A binder for this site had to cover exposed aromatic and aliphatic side chains, spread over several strands and loops, while accommodating an aspartate and an arginine among them. Nonpolar surfaces associate well when their shapes match, but a charge that is shielded from water needs a partner. The target was an MD-2-related lipid-recognition domain-containing protein from Anaeramoeba flamelloides, possibly a single domain of it, and the binder was a 64-residue minibinder.

Target sequence: MFRLFLISLILVSSVFSQEWEICDKTIDYELTLQNVTISPDPPRVGRDVTIKLEGELIKIVDGGSVNILIKYDGATIYNRESELCSDPDDFPCPHPQGKVKFHKSLQIPSFAPAGTYSGQISITDQDNDAPIICFKYDMPVVN

Starting binder: GNFPEKDPGAERFAREMARGLREYLKEQGFEVEEEEDMVREILRNPDAYAALIFALALYPPPHQ

Predicted complex (target, then binder):
Amino acid sequence: MFRLFLISLILVSSVFSQEWEICDKTIDYELTLQNVTISPDPPRVGRDVTIKLEGELIKIVDGGSVNILIKYDGATIYNRESELCSDPDDFPCPHPQGKVKFHKSLQIPSFAPAGTYSGQISITDQDNDAPIICFKYDMPVVN
Amino acid sequence: GNFPEKDPGAERFAREMARGLREYLKEQGFEVEEEEDMVREILRNPDAYAALIFALALYPPPHQ
Repeated sequence: MFRLFLISLILVSSVFSQEWEICDKTIDYELTLQNVTISPDPPRVGRDVTIKLEGELIKIVDGGSVNILIKYDGATIYNRESELCSDPDDFPCPHPQGKVKFHKSLQIPSFAPAGTYSGQISITDQDNDAPIICFKYDMPVVN
Repeated sequence: GNFPEKDPGAERFAREMARGLREYLKEQGFEVEEEEDMVREILRNPDAYAALIFALALYPPPHQ
């Protein structure tokens, strides 16, 4: 009985592992990140995925930079910087202080590799390059 | 020289992407390169192919 229970716990714990964490908890980020979810968990190649982010901005934001780092099995495959306010449907600027709710549905192309994606998303304010947010993530994607 | 084994994650990305792209293009009715030729192309610039995934995820073609 005890061995079957342990085997069951191991199998359940290995089914999914989408995780995120703040890059440096000693930094006072302008965005207090409260939750990040990706649905379904895990995402499937060729299907829709929904990303939701919730948090609280401690000040108005009127510009900045987004860096997206993506790794596949530990290898950097994407590391690009873009303007925070370039698409007002994603982040309308100026963004008032207060609640931030972001959600976006994407369609994963059928040719995207399944496997373990990981990385980091970092956003800096144009005001003195102050950090808005930085979080690391691990995300398996399956067929 | 080239040293594709220096980064085995990049090698796996390129190979899996080549397999997926070849199947996608065959389904669209195109003739496709051999897998090894496409792997080499992707390994030359994996960033561009990751960017293609990201772009199509954000802006999929209109319903076909």

All structures and binding outcomes described here came from computation, and none was measured.

In the starting model, the binder's helix 1 lay against target Y72, I77, F111 and P113, while helix 3 met target I68, I77, Y78 and the loop around F111. Salt bridges joined binder R12 to target D73 and binder D47 to target R80. Each trial made substitutions in the parent sequence, the best binder design up to that point, and was compared with it.

## Trial 1: positions 13 and 24

F13Y/Y24H greatly decreased predicted affinity. Both positions were in helix 1. Y13 touched target Y72, I77 and P113, as the phenylalanine had, and H24 still met target F111, although binder I53 lost contact with that ring. So similar an interface did not explain so large a drop, but both substitutions added polarity beside nonpolar groups, which may have been costly. The starting design remained the parent sequence.

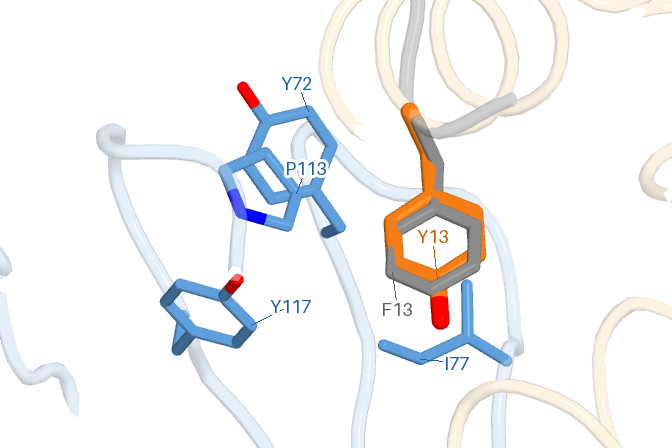
F13Y near target Y72, I77, P113 and Y117, with the old side chain gray, the new one orange and target residues blue. The close-ups each come from a single predicted structure, whose polar contacts are dashed; the text counts only contacts that most of the models share.

## Trial 2: positions 9 and 52

G9L/L52H made predicted binding much weaker. G9, in helix 1, had only grazed target Y72, D73 and A75, while L52, in helix 3, had rested against target F111. The variant could not be placed reliably, so its contacts were unknown. Leucine may have crowded a gap suited to glycine, or histidine may have been too polar for F111. Neither substitution was kept.

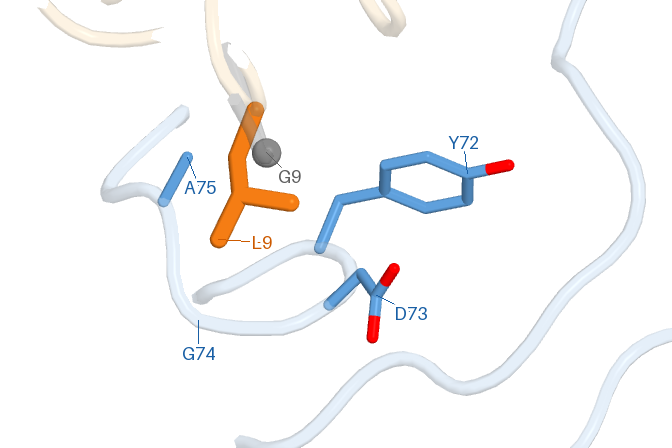
G9L beside target Y72, D73, G74 and A75.

## Trial 3: positions 10 and 17

A10V/M17K gave a far poorer predicted binder, with no dependable model of the complex. In helix 1 of the parent sequence, A10 had brushed target A75 and M17 had covered target F111 and P113. Lysine is about as long as methionine but would bring a charge to that nonpolar patch, and branched valine is less comfortable in a helix than alanine. Either could have contributed, and both were discarded.

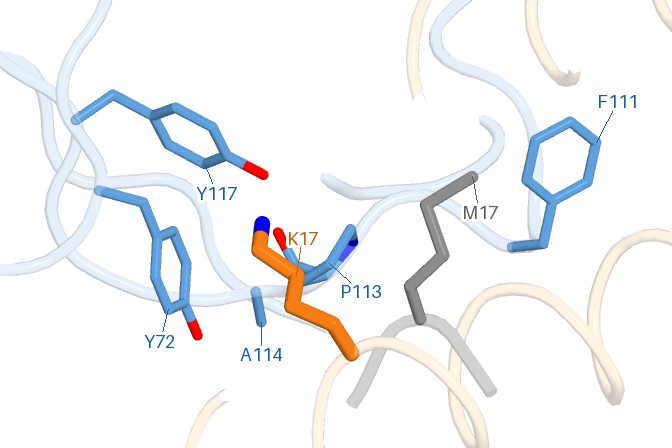
M17K, laid onto the parent sequence's pose, with target Y72, F111, P113, A114 and Y117.

## Trial 4: positions 7 and 52

With D7L/L52W, the modelled interaction got much weaker and the binder's placement became uncertain. D7, in the loop before helix 1, had touched target A75. Tryptophan offered more nonpolar surface than L52 had presented to target F111, but its broad, rigid ring may not have fitted. The effect of D7L could not be separated, and the parent sequence stood.

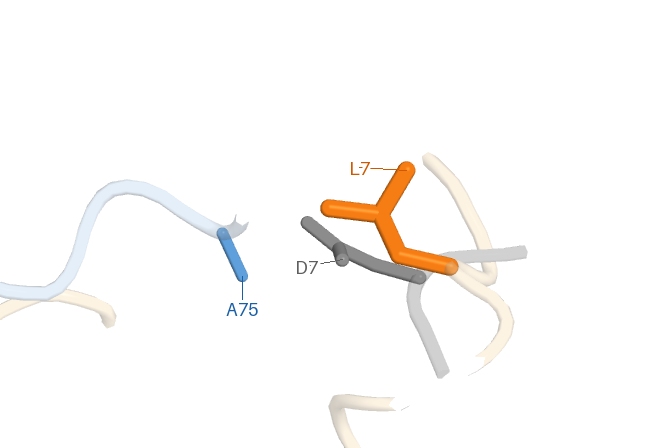
D7L near target A75, with the variant laid onto the parent sequence's pose.

## Trial 5: positions 9 and 12

G9V/R12I sharply reduced predicted binding and left no trustworthy pose. R12, in helix 1, had lain against target D73 and paired with its charge, which isoleucine could not do. Valine also added bulk at position 9, as leucine had in trial 2. A missing salt bridge and crowding near the same target loop were both plausible causes. The pair was dropped.

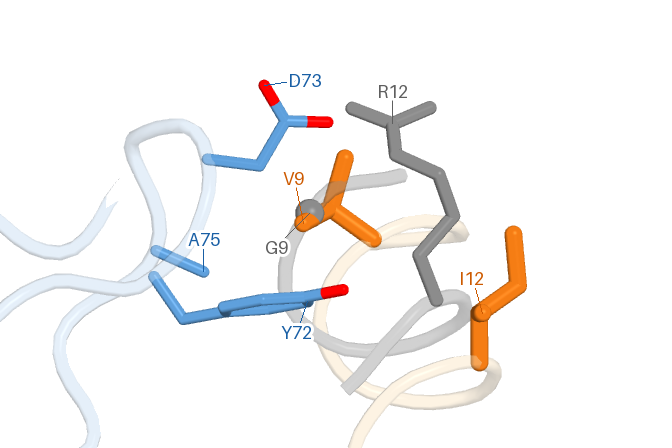
G9V/R12I with target Y72, D73 and A75.

## Trial 6: positions 13 and 24

F13H/Y24F caused a large decrease in predicted affinity, and the complex could not be modelled with confidence. Y24F preserved an aromatic ring for target F111, whereas histidine offered a smaller, more polar ring to target Y72, I77 and P113. Together with trial 1, this suggested that position 13 disliked polarity, although position 24 had changed both times. The parent sequence was retained.

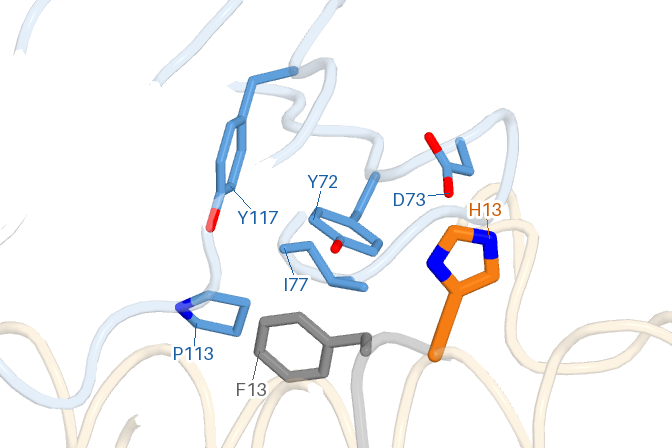
F13H, overlaid on the parent sequence's pose, among target Y72, D73, I77, P113 and Y117.

## Trial 7: positions 3 and 46

F3Y/P46V increased predicted affinity. Position 3, in a loop, made no consistent target contact with either ring. In helix 3, P46 had scarcely reached target I77, whereas V46 settled against it, and binder P60 also gained a contact with target Q107. A closer fit between valine and isoleucine was the likelier explanation, though neither substitution was tested alone. This variant became the parent sequence.

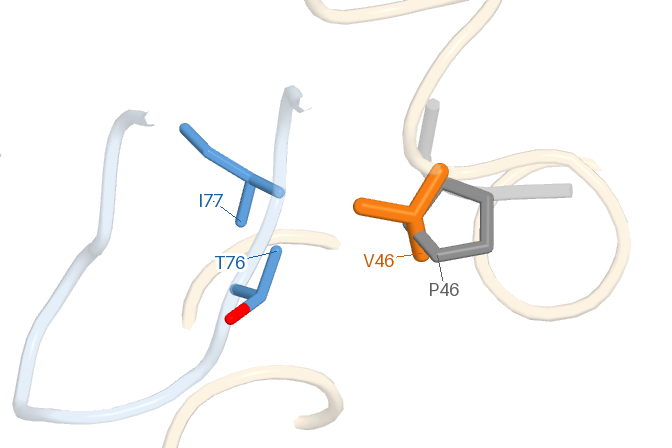
P46V beside target T76 and I77.

## Trial 8: positions 11 and 47

E11R/D47E left predicted binding essentially unchanged. Position 11, in helix 1, had no lasting target contact with either charge. In helix 3, D47 had formed a backbone hydrogen bond with target I77 and a salt bridge with target R80. The longer E47 kept the salt bridge, lay along target Y78 and R80, and hydrogen-bonded to the backbone of target N79 instead. These arrangements appeared roughly equivalent, and the variant was not adopted.

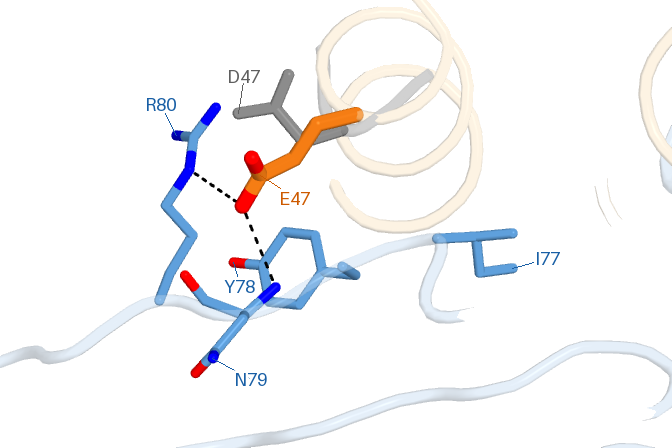
D47E with target I77, Y78, N79 and R80.

## Trial 9: positions 7 and 48

D7N/A48L made little difference to predicted affinity. N7 touched target A75 more faintly than aspartate had, and L48, in helix 3, only skimmed target R80, like the alanine before it. Binder P60 lost its contact with target Q107. These contacts seemed peripheral, and the larger leucine found no new surface to cover. The parent sequence stayed as it was.

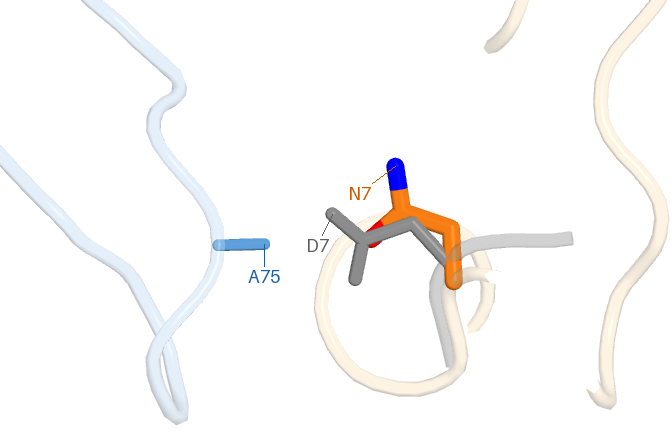
D7N near target A75.

## Trial 10: positions 46 and 47

V46P/D47T gave weaker predicted binding. The restored proline again made only glancing contact with target I77. T47 hydrogen-bonded to the backbone of I77 and touched target Y78, but this neutral residue could not maintain the salt bridge with target R80. Either loss could have accounted for the decrease, and V46 and D47 stayed.

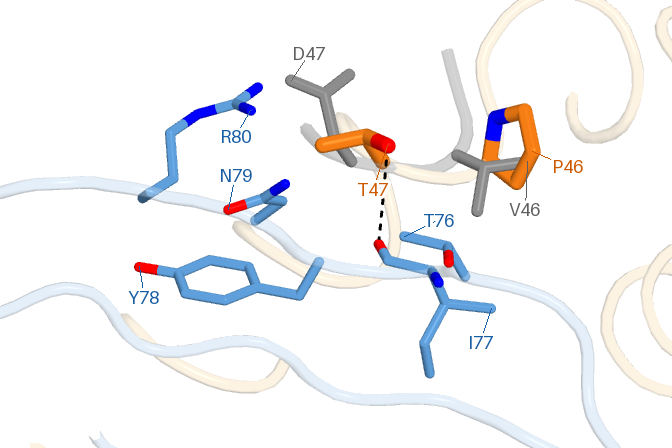
V46P/D47T alongside target T76, I77, Y78, N79 and R80.

## Trial 11: positions 47 and 57

D47E/A57P improved predicted binding. E47 made the same contacts as in trial 8. In the loop after helix 3, A57 had formed a backbone hydrogen bond with target Q107, whereas the backbone of P57 bonded to target Y78.

The pose also shifted. Binder F54 left Y78 and gained target Y117 and M139, binder L56 moved from target F111 to I68, and binder I53 lost F111. Since D47E had brought no gain alongside E11R, proline may have been responsible, restricting the loop in a way that seated these nonpolar side chains better. A joint effect remained possible, and both substitutions entered the parent sequence.

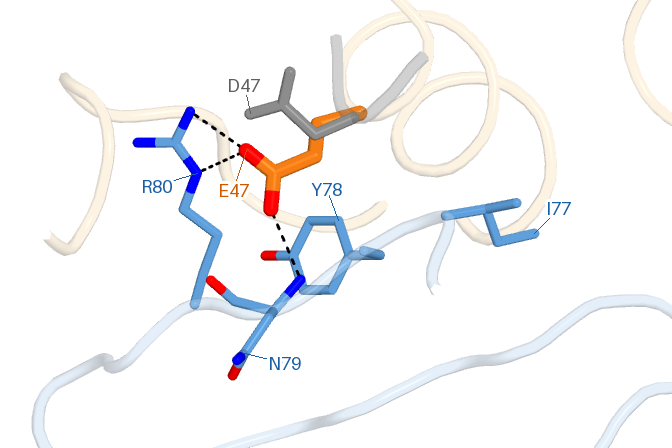
D47E next to target I77, Y78, N79 and R80.

## Trial 12: positions 47 and 51

E47D/A51M decreased predicted affinity. D47 regained the backbone hydrogen bond with target I77 but lost the links to target N79 and R80. M51, in helix 3, touched target Y78 just as alanine had, yet binder P57 lost its hydrogen bond to Y78 and binder L56 left target I68. The longer methionine may have disturbed the fit around Y78, and the missing salt bridge may also have mattered. Both were rejected.

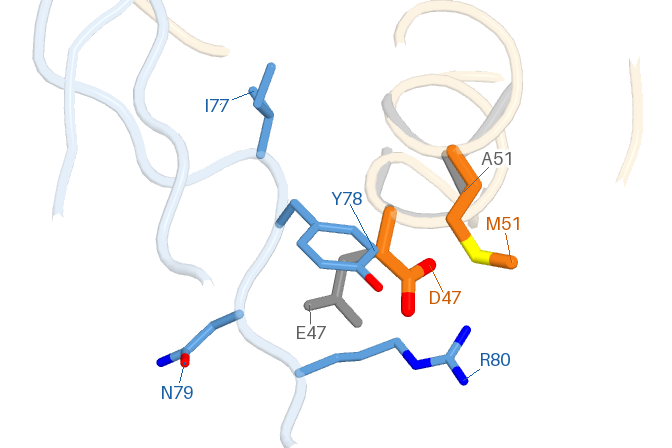
E47D/A51M with target I77, Y78, N79 and R80.

## Trial 13: positions 46 and 56

After V46E/L56A, the modelled interaction got weaker. E46 still touched target I77, but brought a charge beside it. In the loop, L56 had covered target I68 and Y78, while the short A56 made no stable contact. Binder F54 traded target M139 for Y78, binder I53 lost target P109, and the hydrogen bond from binder P57 to Y78 disappeared. Leucine may have supported this whole arrangement, though V46E could have shared the cost. The parent sequence was kept.

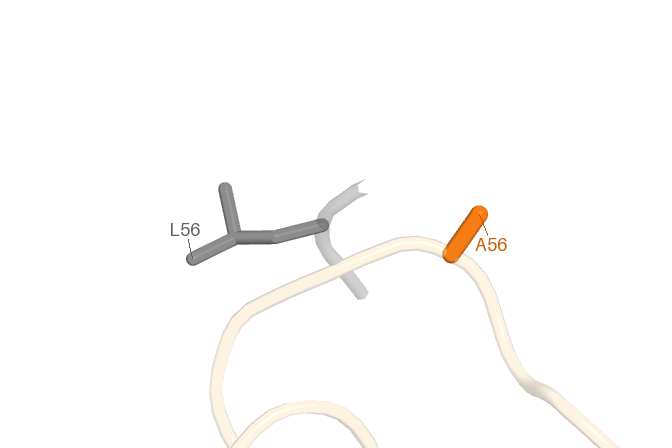
L56A, with the old binder laid onto the new pose and no target residue close enough to be drawn.

## Trial 14: positions 13 and 21

F13L/L21K produced a much poorer predicted binder whose position on the target was unresolved. Leucine kept position 13 nonpolar but removed the ring facing target Y72, I77 and P113. Lysine put a charge where L21, in helix 1, had met target F111. Polarity alone could not explain every result at position 13, so phenylalanine's shape may also have mattered, unless L21K caused this drop. Neither was carried forward.

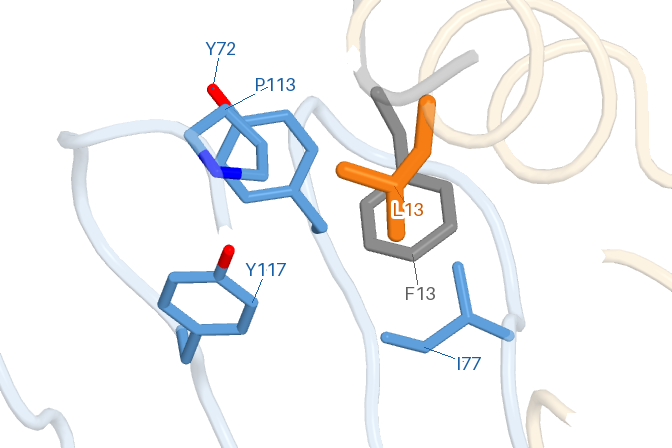
F13L among target Y72, I77, P113 and Y117.

## Trial 15: positions 47 and 54

E47I/F54S greatly reduced predicted binding, and no credible pose emerged. Isoleucine could reproduce neither the salt bridge with target R80 nor a side-chain hydrogen bond to target N79. Small, polar serine could hardly fill the space that F54, in helix 3, had occupied against target I70, Y117 and M139. Both losses probably counted, and the variant was set aside.

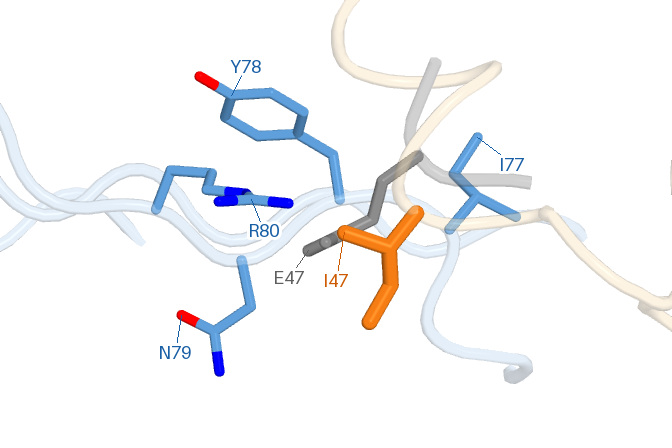
E47I, placed on the parent sequence's pose, with target I77, Y78, N79 and R80.

## Trial 16: positions 16 and 21

E16M/L21E lowered predicted affinity. In helix 1, M16 touched target P113 as glutamate had, and binder R12 gained a contact with target Y72. E21, however, only grazed target F111, where leucine had sat firmly. As with lysine in trial 14, a charged residue seemed a poor partner for that ring, although the effect of E16M was not isolated. The parent sequence held.

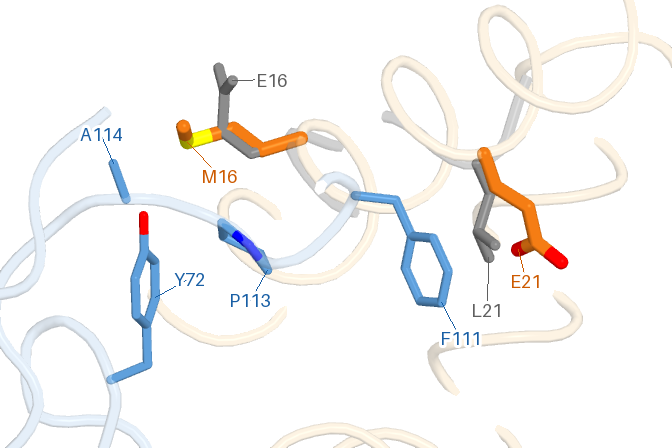
E16M/L21E near target Y72, F111, P113 and A114.

## Trial 17: positions 52 and 54

With L52M/F54D, predicted binding was far weaker and the pose could not be trusted. Methionine was a mild replacement for the leucine against target F111, while aspartate put a short, charged group where phenylalanine had met target I70, Y117 and M139. F54D was the likelier cause, consistent with F54S, but every variant at position 52 had also fared badly. Both parent residues remained.

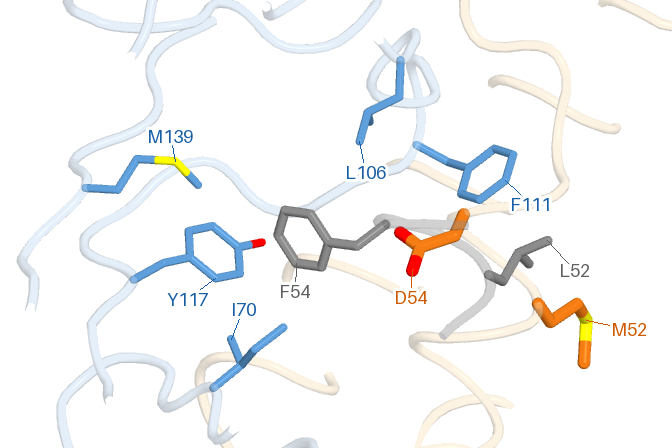
L52M/F54D, superimposed on the parent sequence's pose, with target I70, L106, F111, Y117 and M139.

## Trial 18: positions 47 and 58

E47D/L58F left predicted affinity about the same. D47 gave up the hydrogen bond to target N79 for a backbone bond with target I77, touched target Y78 and this time kept the salt bridge with target R80. In the loop, L58 had brushed R80, and F58 made no persistent contact. Binder L56 lost target I68 at little apparent cost. Aspartate thus seemed tolerable, pointing toward A51M as the source of the decrease in trial 12. The parent sequence was not replaced.

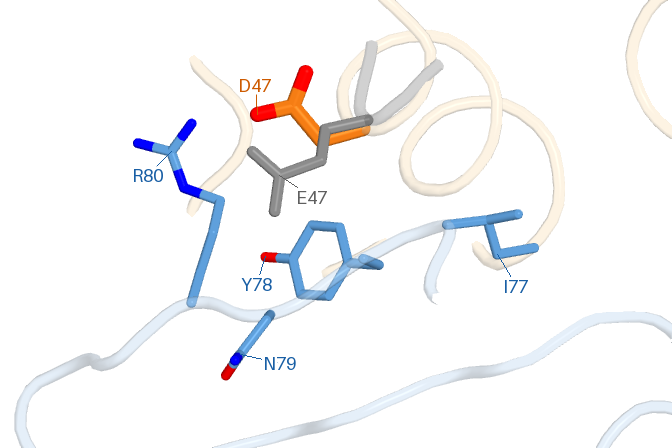
E47D beside target I77, Y78, N79 and R80.

## What the predictions favored

The best design came from trial 11 and carried F3Y/P46V/D47E/A57P. It was a far better predicted binder than the starting design, with a confidently modelled interface.

Final binder: GNYPEKDPGAERFAREMARGLREYLKEQGFEVEEEEDMVREILRNVEAYAALIFALPLYPPPHQ

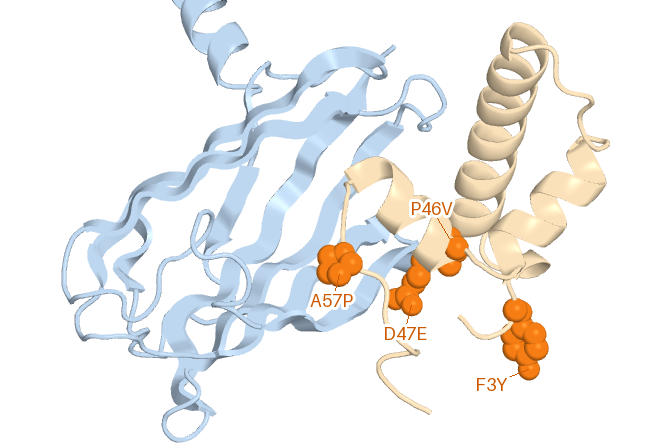
The final complex, with the target pale blue, the binder pale orange and the side chains that differ from the start as orange spheres.

Because substitutions came in pairs, the preferences at single positions were inferences. The predictions favored a nonpolar binder face, with F13 against target Y72, I77 and P113, and with M17, L21, Y24 and L52 around target F111. They also favored valine at binder position 46 against target I77, a small residue at 51 beside target Y78, and a large nonpolar ring at 54 against target I70, Y117 and M139. In the following loop, L56 and P57 belonged to the preferred arrangement around Y78.

The favored charges had partners: binder R12 for target D73, and either acidic residue at binder position 47 for target R80. Changes at binder positions 11, 48 and 58 offered little. The predictions argued against charges at 17, 21 or 54, replacing F13 or L52, enlarging G9, shortening L56, and giving up either salt bridge.